# Side-chain swaps in a minibinder against a hemerythrin-like protein

The target was a hemerythrin-like domain-containing protein from Gammaproteobacteria.

Target sequence: MWDPFLDLGIESIDKQHRRIVDFINDLHEAHTSHNRLSVARTLDDLVDYTVTHFAFEEQLMKAAKYPLYDEHIKNHASFTAHIYQYKQRYEAGEDIVLPLISKLKLWLIHHIDVEDRKYIPYVNKNTTQSWIQTALTQFWKLTS

Starting binder: SNNMTKEEYDERMAEIIEEMKELQKEMLKKGYSKKEVRETALEFFDVGLEAMKKGNKEEVVKDLREFLKKVEKLLQ

Structure prediction before any mutation:
Amino acid sequence: MWDPFLDLGIESIDKQHRRIVDFINDLHEAHTSHNRLSVARTLDDLVDYTVTHFAFEEQLMKAAKYPLYDEHIKNHASFTAHIYQYKQRYEAGEDIVLPLISKLKLWLIHHIDVEDRKYIPYVNKNTTQSWIQTALTQFWKLTS
Amino acid sequence: SNNMTKEEYDERMAEIIEEMKELQKEMLKKGYSKKEVRETALEFFDVGLEAMKKGNKEEVVKDLREFLKKVEKLLQ
């Protein structure tokens, strides 16, 4: 279900976005198999990966001196808070997996295409600290 | 005296990045999860970016090397 027009041109970031989609698909598969333990584990992994991904983006934006940084990290925090609320509802026994999957897909497409695309020119122009992009690419390959 | 050239800085950073890669591989071999390795990489970036606020190339190299020693001790 990946749309190539969502590729932003930073290999490590594009791979991270695709991995989040893989987690969403894994969550759907766990749900359709009626395995509550598998759903819970996949949701935990999805949250952990997404929070880590946001932290990497925030480091990249900070290094690039992206002028809308504060607004962008507020968007990350808001999404993270919503995911935690869904997780709590799931743990309370609510049937929220399909609504959550729909929300995650819509939010991710909008976030990549509208919000993330805005910082790309600043990362591409910033030559001050080239080691950040090199390290990000190399370290992410080891854990993707 | 302690003014590091751009070429020296780039060389030191390349060495640091390569050493961090080797530590991450060692973490994986020792059974650390991919999540744990990614969190260590985030800490690496935090250390480097905080040091960059000081505006001193030598401080960035120093602080990152100290971080690498911390990771090495964890793996011993």
């Amino acid at each position: 279900m990946w749309d190539p027009f969502l590729d932003l041109g930073i290999e490590s970031i594009d791979k991270q976005h695709r991995r989040i989609v893989d987690f969403i698909n894994d969550l759907h598969e766990a749900h359709t198999s009626h395995n509550r333990l598998s759903v819970a584990r996949t949701l935990d992994d999805l949250v952990d990966y997404t929070v880590t991904h946001f932290a990497f983006e925030e480091q990249l934006m900070k290094a690039a001196k992206y002028p809308l940084y504060d607004e962008h990290i507020k968007n990350h925090a808001s999404f993270t808070a919503h995911i935690y609320q869904y997780k709590q509802r799931y743990e309370a026994g609510e049937d929220i997996v399909l609504p959550l999957i729909s929300k995650l897909k819509l939010w991710l497409i909008h976030h990549i295409d509208v919000e993330d695309r805005k910082y790309i020119p600043y990362v591409n122009k910033n030559t001050t600290q080239s080691w950040i992009q090199t390290a990000l690419t190399q370290f992410w390959k080891l854990t993707s | 005296s302690n003014n590091m050239t751009k070429e020296e800085y780039d060389e030191r950073m390349a060495e640091i990045i390569e050493e961090m890669k080797e530590l991450q591989k060692e973490m994986l071999k020792k059974g650390y999860s991919k999540k744990e390795v990614r969190e260590t990489a985030l800490e690496f970036f935090d250390v480097g970016l905080e040091a960059m606020k000081k505006g001193n190339k030598e401080e960035v190299v120093k602080d990152l090397r100290e971080f690498l020693k911390k990771v090495e001790k964890l793996l011993q």

All structures and binding outcomes here were computed predictions, not laboratory measurements.

## p.Met13Leu/p.Met20Phe

In the binder's first helix, Met13 rested on target Trp131 and Met20 on target Phe139. Swapping them for leucine and phenylalanine reduced predicted binding, so the starting binder remained the parent sequence. Both new residues kept those partners, but binder Tyr9 left Trp131 and binder Lys21 lost its hydrogen bond to target Gln138. Less flexible side chains may have shifted the helix.

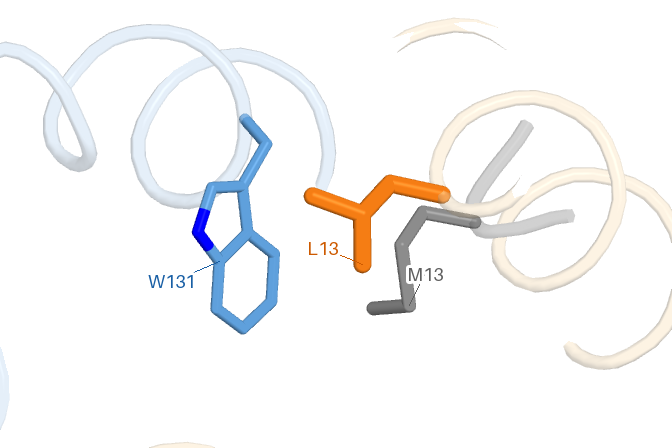
The p.Met13Leu swap beside target Trp131, with the old side chain gray, the new one orange and target residues blue. Only one of the repeated predictions is pictured each time, with dashes for its possible hydrogen bonds; the text follows the consensus of the predictions, so the two can differ.

## p.Met13Leu/p.Ile17Phe

This candidate paired the Met13 swap, beside target Trp131, with a swap of Ile17, which lay against target Trp131, Ala135 and Phe139. Binding dropped sharply, per the model, and no reliable complex emerged. A ring at position 17 may have crowded the site, though that swap was never tested alone.

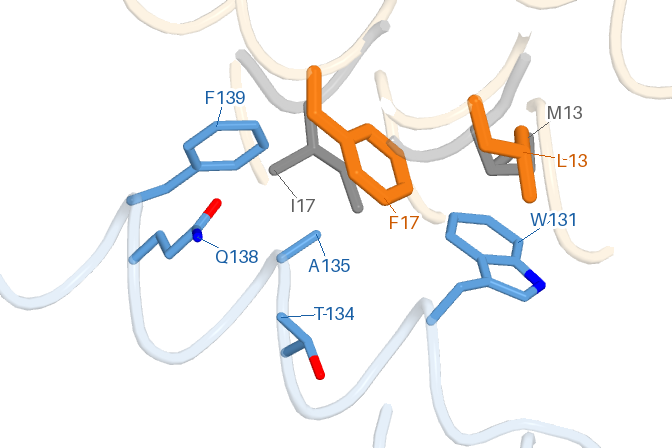
The p.Met13Leu/p.Ile17Phe swaps near target Trp131, Ala135 and Phe139.

## p.Met20Phe/p.Arg38Tyr

Met20 touched target Phe139, while Arg38, in the second helix, lay on target Thr52 and Thr143 and hydrogen-bonded to the latter's backbone. The variant was predicted to bind far less tightly than the parent sequence. Its placement was uncertain, so the effects of the two rings could not be separated.

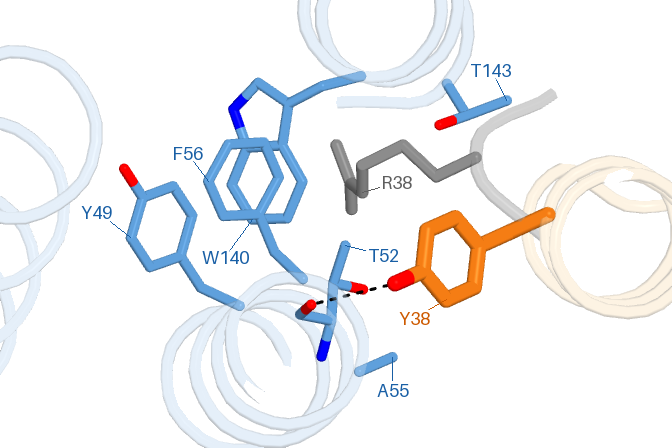
The p.Arg38Tyr swap near target Thr52 and Thr143.

## p.Phe44Ile

Phe44, in the second helix, met the target's aromatic Trp131 and Phe139. With isoleucine there, the model expected binding to fall steeply. It could not settle on an arrangement, but a shorter, branched side chain plausibly failed to replace the ring's broad surface.

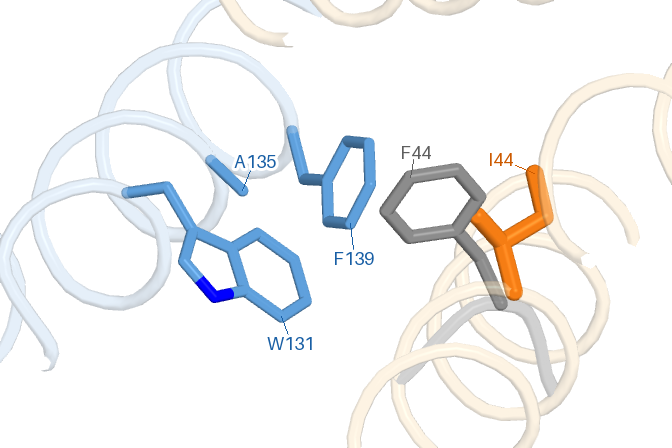
The p.Phe44Ile swap near target Trp131 and Phe139.

## p.Lys21Phe/p.Gln24Asp

Lys21 and Gln24, in the first helix, both leaned on target Phe139 and Leu142, and Lys21 also hydrogen-bonded to target Gln138. Introducing phenylalanine and aspartate greatly lowered predicted affinity, leaving no trustworthy bound structure. A charge against this greasy patch may have been costly, as may the new ring.

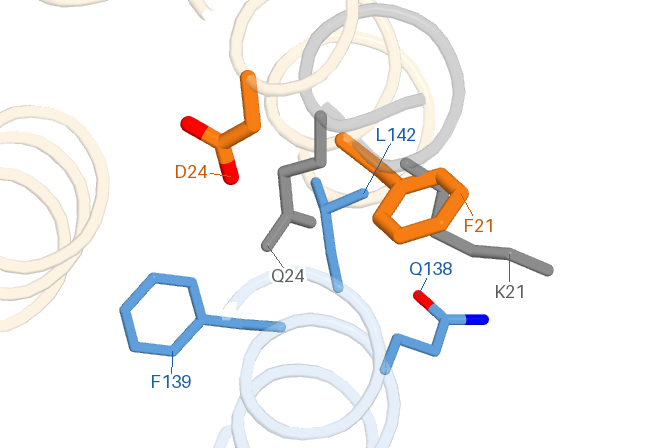
The p.Lys21Phe/p.Gln24Asp swaps near target Gln138, Phe139 and Leu142.

## p.Lys35Thr

Lys35, early in the second helix, formed a salt bridge with target Asp48. Given threonine, the candidate was expected to roughly equal the parent sequence in binding, and it was not kept. Thr35 hardly reached Asp48, and binder Lys34 lost its hydrogen bond to the backbone of target Ser144. These polar links apparently added little, as is common where water competes for them.

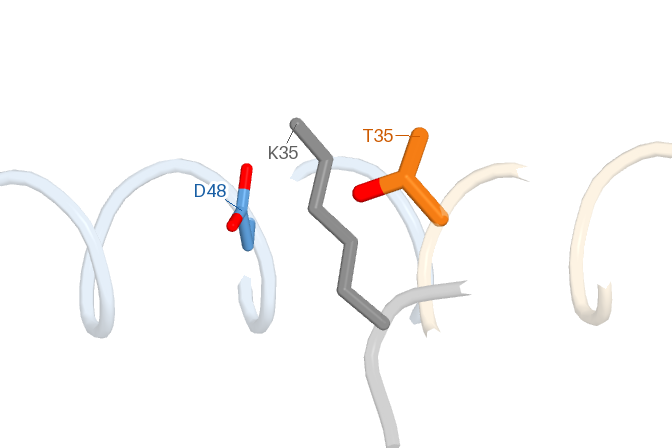
The p.Lys35Thr swap beside target Asp48.

## p.Gln24Leu

Gln24 held a polar amide against target Phe139 and Leu142. Swapping it for leucine improved predicted binding, and this candidate became the parent sequence. Leu24 kept both partners, probably matching their nonpolar surfaces better. Binder Leu28 also reached Leu142 and binder Arg38 gained a salt bridge to target Asp48, although binder Tyr9 left target Trp131.

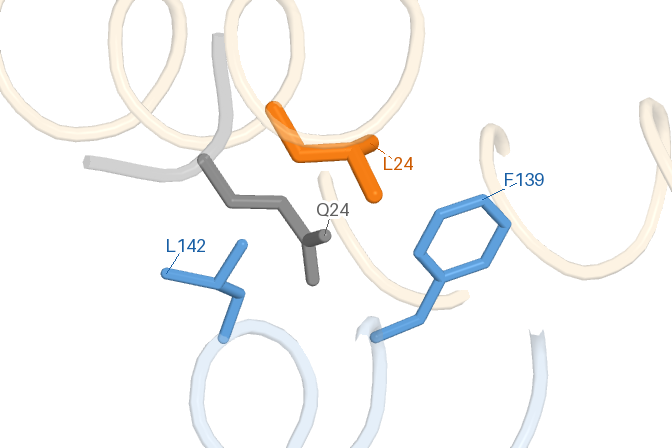
The p.Gln24Leu swap beside target Phe139 and Leu142.

## p.Leu49Met

In the new parent sequence, second-helix Leu49 contacted target Lys62, Ala63 and Ile132. With methionine, modelled binding dropped. Met49 touched the same residues, so its own contacts did not explain the decline. Elsewhere, the bridge from binder Arg38 to target Asp48 disappeared.

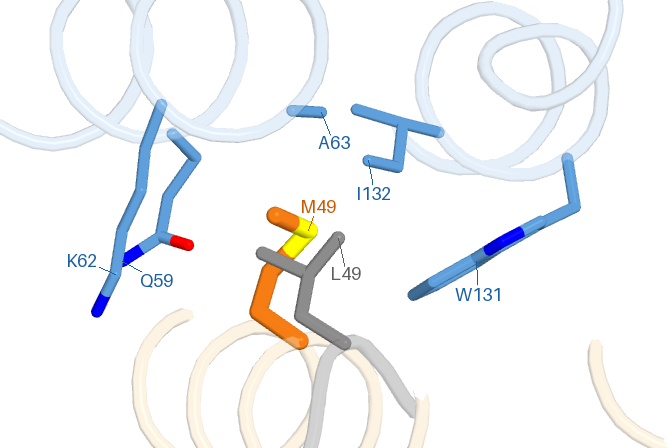
The p.Leu49Met swap near target Lys62, Ala63 and Ile132.

## p.Met20Gln/p.Phe45Ala

Met20 lay on target Phe139, and second-helix Phe45 sat among target Phe56, Gln59, Trp131, Ile132, Ala135, Leu136 and Phe139. This candidate was predicted to bind much less tightly than the parent sequence and could not be placed with confidence. Both swaps removed nonpolar surface, and either could have been responsible.

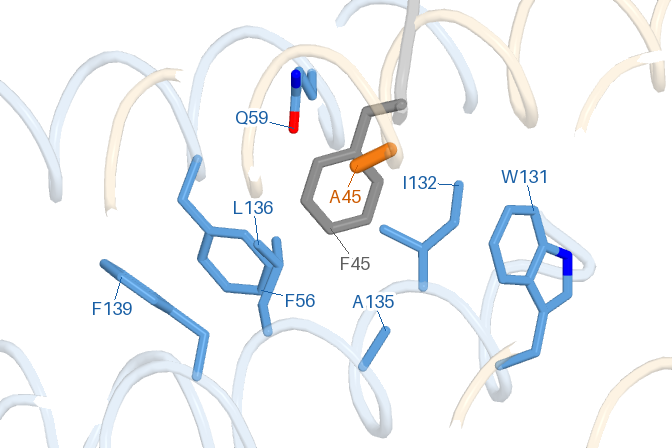
The p.Phe45Ala swap near target Phe56, Trp131, Leu136 and Phe139.

## p.Phe45Leu

Here only Phe45 changed, in its largely hydrophobic site between target Phe56 and Trp131. For leucine, the model expected binding to fall. Leu45 retained only target Leu136, and binder Phe44 lost target Trp131. Target Lys62 gained a salt bridge with binder Glu50 but also came near the like-charged binder Lys53. The interface seemed to have resettled less favorably.

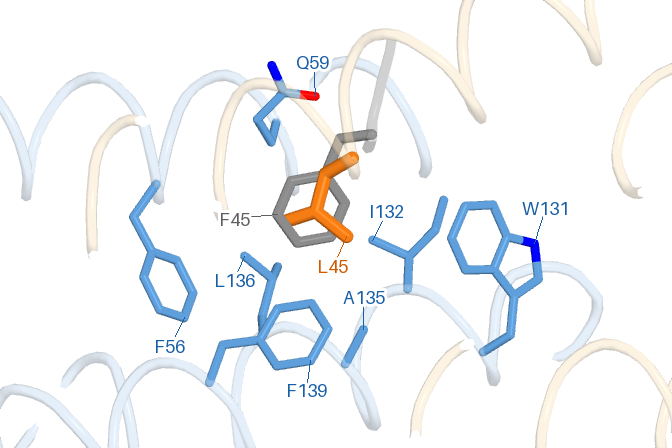
The p.Phe45Leu swap near target Phe56, Trp131 and Leu136.

## p.Lys34Glu/p.Phe45His

Lys34 hydrogen-bonded to the backbone of target Ser144, while Phe45 occupied the site around target Leu136. Introducing glutamate and histidine lowered predicted affinity severely, and no dependable complex was found. Glutamate could not donate lysine's hydrogen bond, and histidine brought polarity into a greasy site, so both may have contributed.

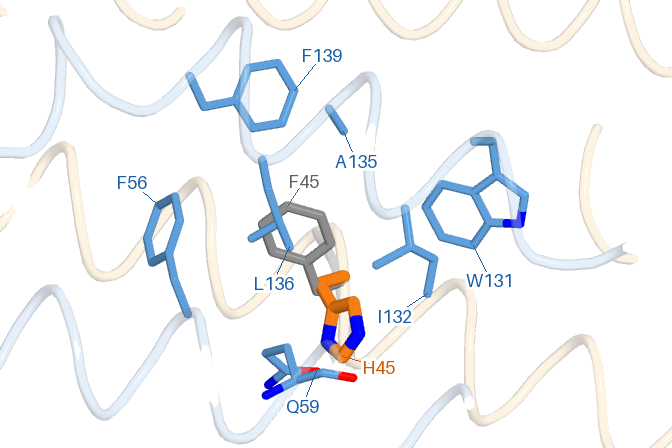
The p.Phe45His swap near target Phe56, Leu136 and Phe139, with the variant laid onto the earlier design's pose.

## p.Asp46Asn

Asp46, in the second helix, hydrogen-bonded to target Gln59 and formed a salt bridge with target Lys62. Given asparagine, the variant was expected to fall short of the parent sequence in binding. Asn46 only grazed Gln59, the bridge was gone, and binder Lys53 came close to Lys62. The negative charge had probably helped both to hold Gln59 and to offset the nearby lysines.

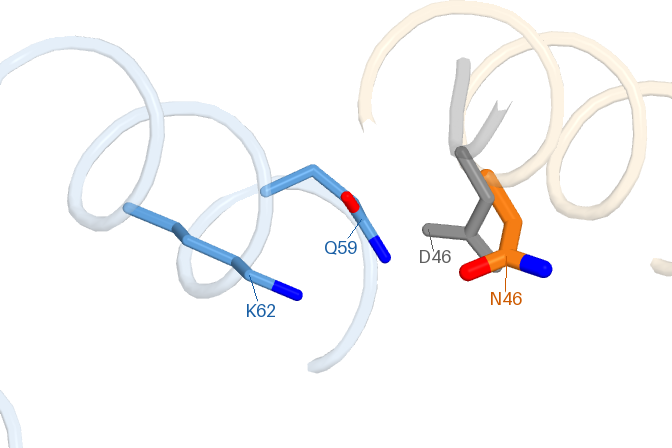
The p.Asp46Asn swap beside target Gln59 and Lys62.

## p.Phe45His

Phe45, whose partners included target Phe56, Trp131 and Phe139, was now swapped for histidine alone. This reduced predicted binding. His45 touched target Gln59, Ile132, Ala135 and Leu136 but none of those aromatics, and binder Leu42 gained a backbone hydrogen bond to Gln59. A polar ring probably suited the site poorly. The decline was milder than with p.Lys34Glu included, suggesting that the glutamate had added its own cost.

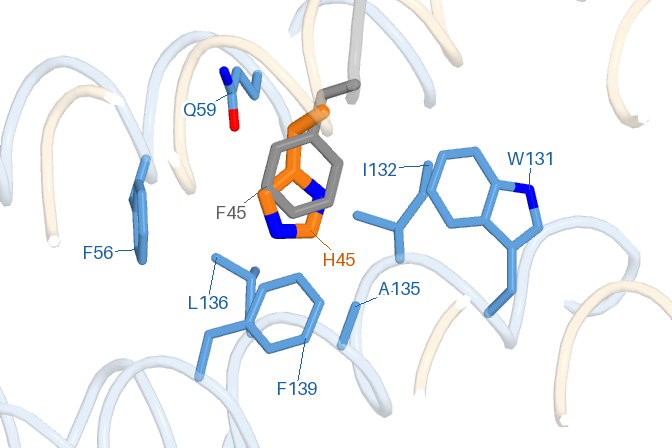
The p.Phe45His swap near target Gln59, Ile132, Ala135 and Leu136.

## p.Arg38Tyr

In this parent sequence, Arg38 bridged to target Asp48, hydrogen-bonded to target Thr52 and lay against target Thr143. With tyrosine, binding dropped, per the model. Tyr38 still touched both threonines but made neither polar link, and binder Leu42 lost target Phe56. Arginine's reach and hydrogen-bond donors seemed the better match here.

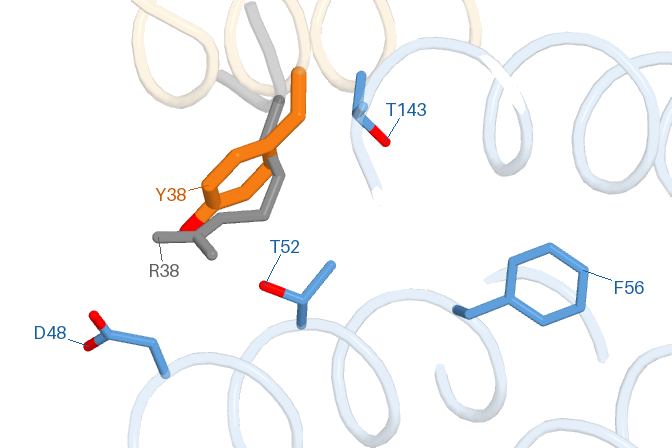
The p.Arg38Tyr swap near target Asp48, Thr52 and Thr143.

## p.Phe45Val

Phe45, reaching from target Phe56 to Trp131 and Phe139, was next swapped for valine. The candidate was predicted to bind more tightly than the parent sequence and replaced it. Val45 touched only target Gln59 and Leu136. Binder Tyr9 regained its hydrogen bond to target Trp131, and binder Lys21 traded target Gln138 for Leu142. Binder Leu42 made a backbone hydrogen bond to Gln59, but it had also done so with histidine.

The contacts did not fully explain why valine outdid leucine and histidine. Perhaps a compact nonpolar side chain let the helix seat better.

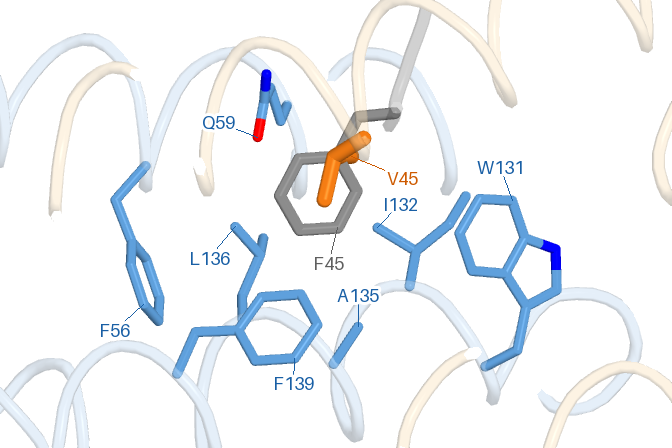
The p.Phe45Val swap near target Gln59 and Leu136.

## p.Ala41Gly/p.Lys53Gln

In the second helix, Ala41 touched target Phe139, while Lys53 had no lasting target contact. For glycine and glutamine together, the model expected binding to rise, and both were carried forward. Gly41 barely met Phe139, Gln53 brushed target Lys62, and binder Leu42 gained target Phe56. Losing a methyl may have allowed a closer approach, and losing a charge may have eased repulsion from Lys62, but neither swap was isolated.

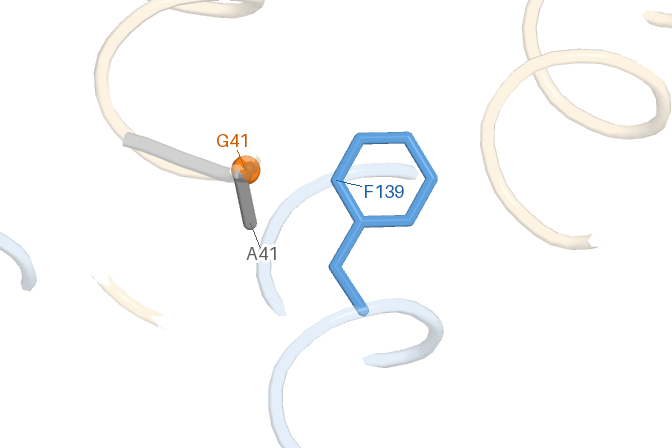
The p.Ala41Gly swap beside target Phe139.

## p.Arg38Ser/p.Gln53His

Arg38 now hydrogen-bonded to target Thr52 and lay on target Trp140 and Thr143, while Gln53 skimmed target Lys62. Introducing serine and histidine sharply lowered predicted affinity, and the parent sequence stood. Ser38 made only a hydrogen bond to Thr143, and His53 stayed peripheral. Binder Leu42 lost target Thr52 and Phe56, and binder Lys21 lost target Phe139. Removing arginine's long side chain was the likelier cause, though it was not tested separately.

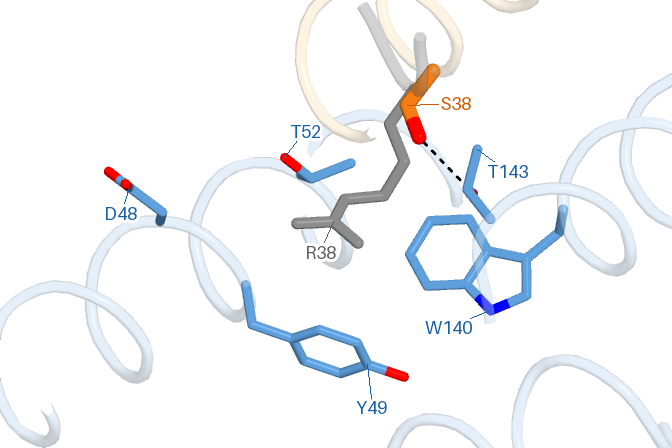
The p.Arg38Ser swap near target Thr52, Trp140 and Thr143.

## The resulting binder

The best design carried p.Gln24Leu/p.Ala41Gly/p.Phe45Val/p.Lys53Gln. It was predicted to bind far better than the starting binder, with a confidently modelled interface.

Final binder: SNNMTKEEYDERMAEIIEEMKELLKEMLKKGYSKKEVRETGLEFVDVGLEAMQKGNKEEVVKDLREFLKKVEKLLQ

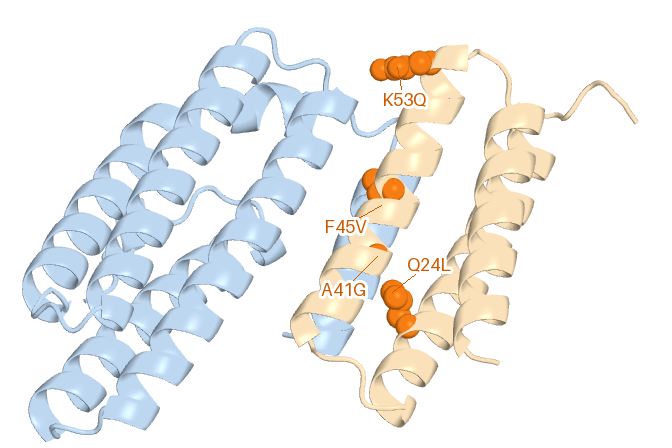
The whole final complex, with the target pale blue, the binder pale orange and side chains differing from the start as orange spheres.

## What the target wanted

The predictions favored nonpolar cover for target Trp131, Phe139 and Leu142, supplied by binder Met13, Ile17, Met20, Leu24, Leu28 and the ring of Phe44. Binder Leu42 and Leu49 extended that cover toward target Phe56 and Ile132. At binder position 45, compact valine was preferred to phenylalanine, leucine or histidine, despite touching less than the original ring.

Among the binder's polar positions, the predictions favored a long arginine at 38, against target Thr52 and Thr143, and an acid at 46, facing target Gln59 and Lys62. Glycine at 41 and neutral glutamine at 53 were supported only as a pair, and the Lys35 salt bridge appeared dispensable.

They disfavored replacing binder Arg38, Phe44, Asp46 or Leu49 with the residues tried. Every candidate that put a new ring in the first helix or a new acid at 24 or 34 also fared worse, although each carried another swap.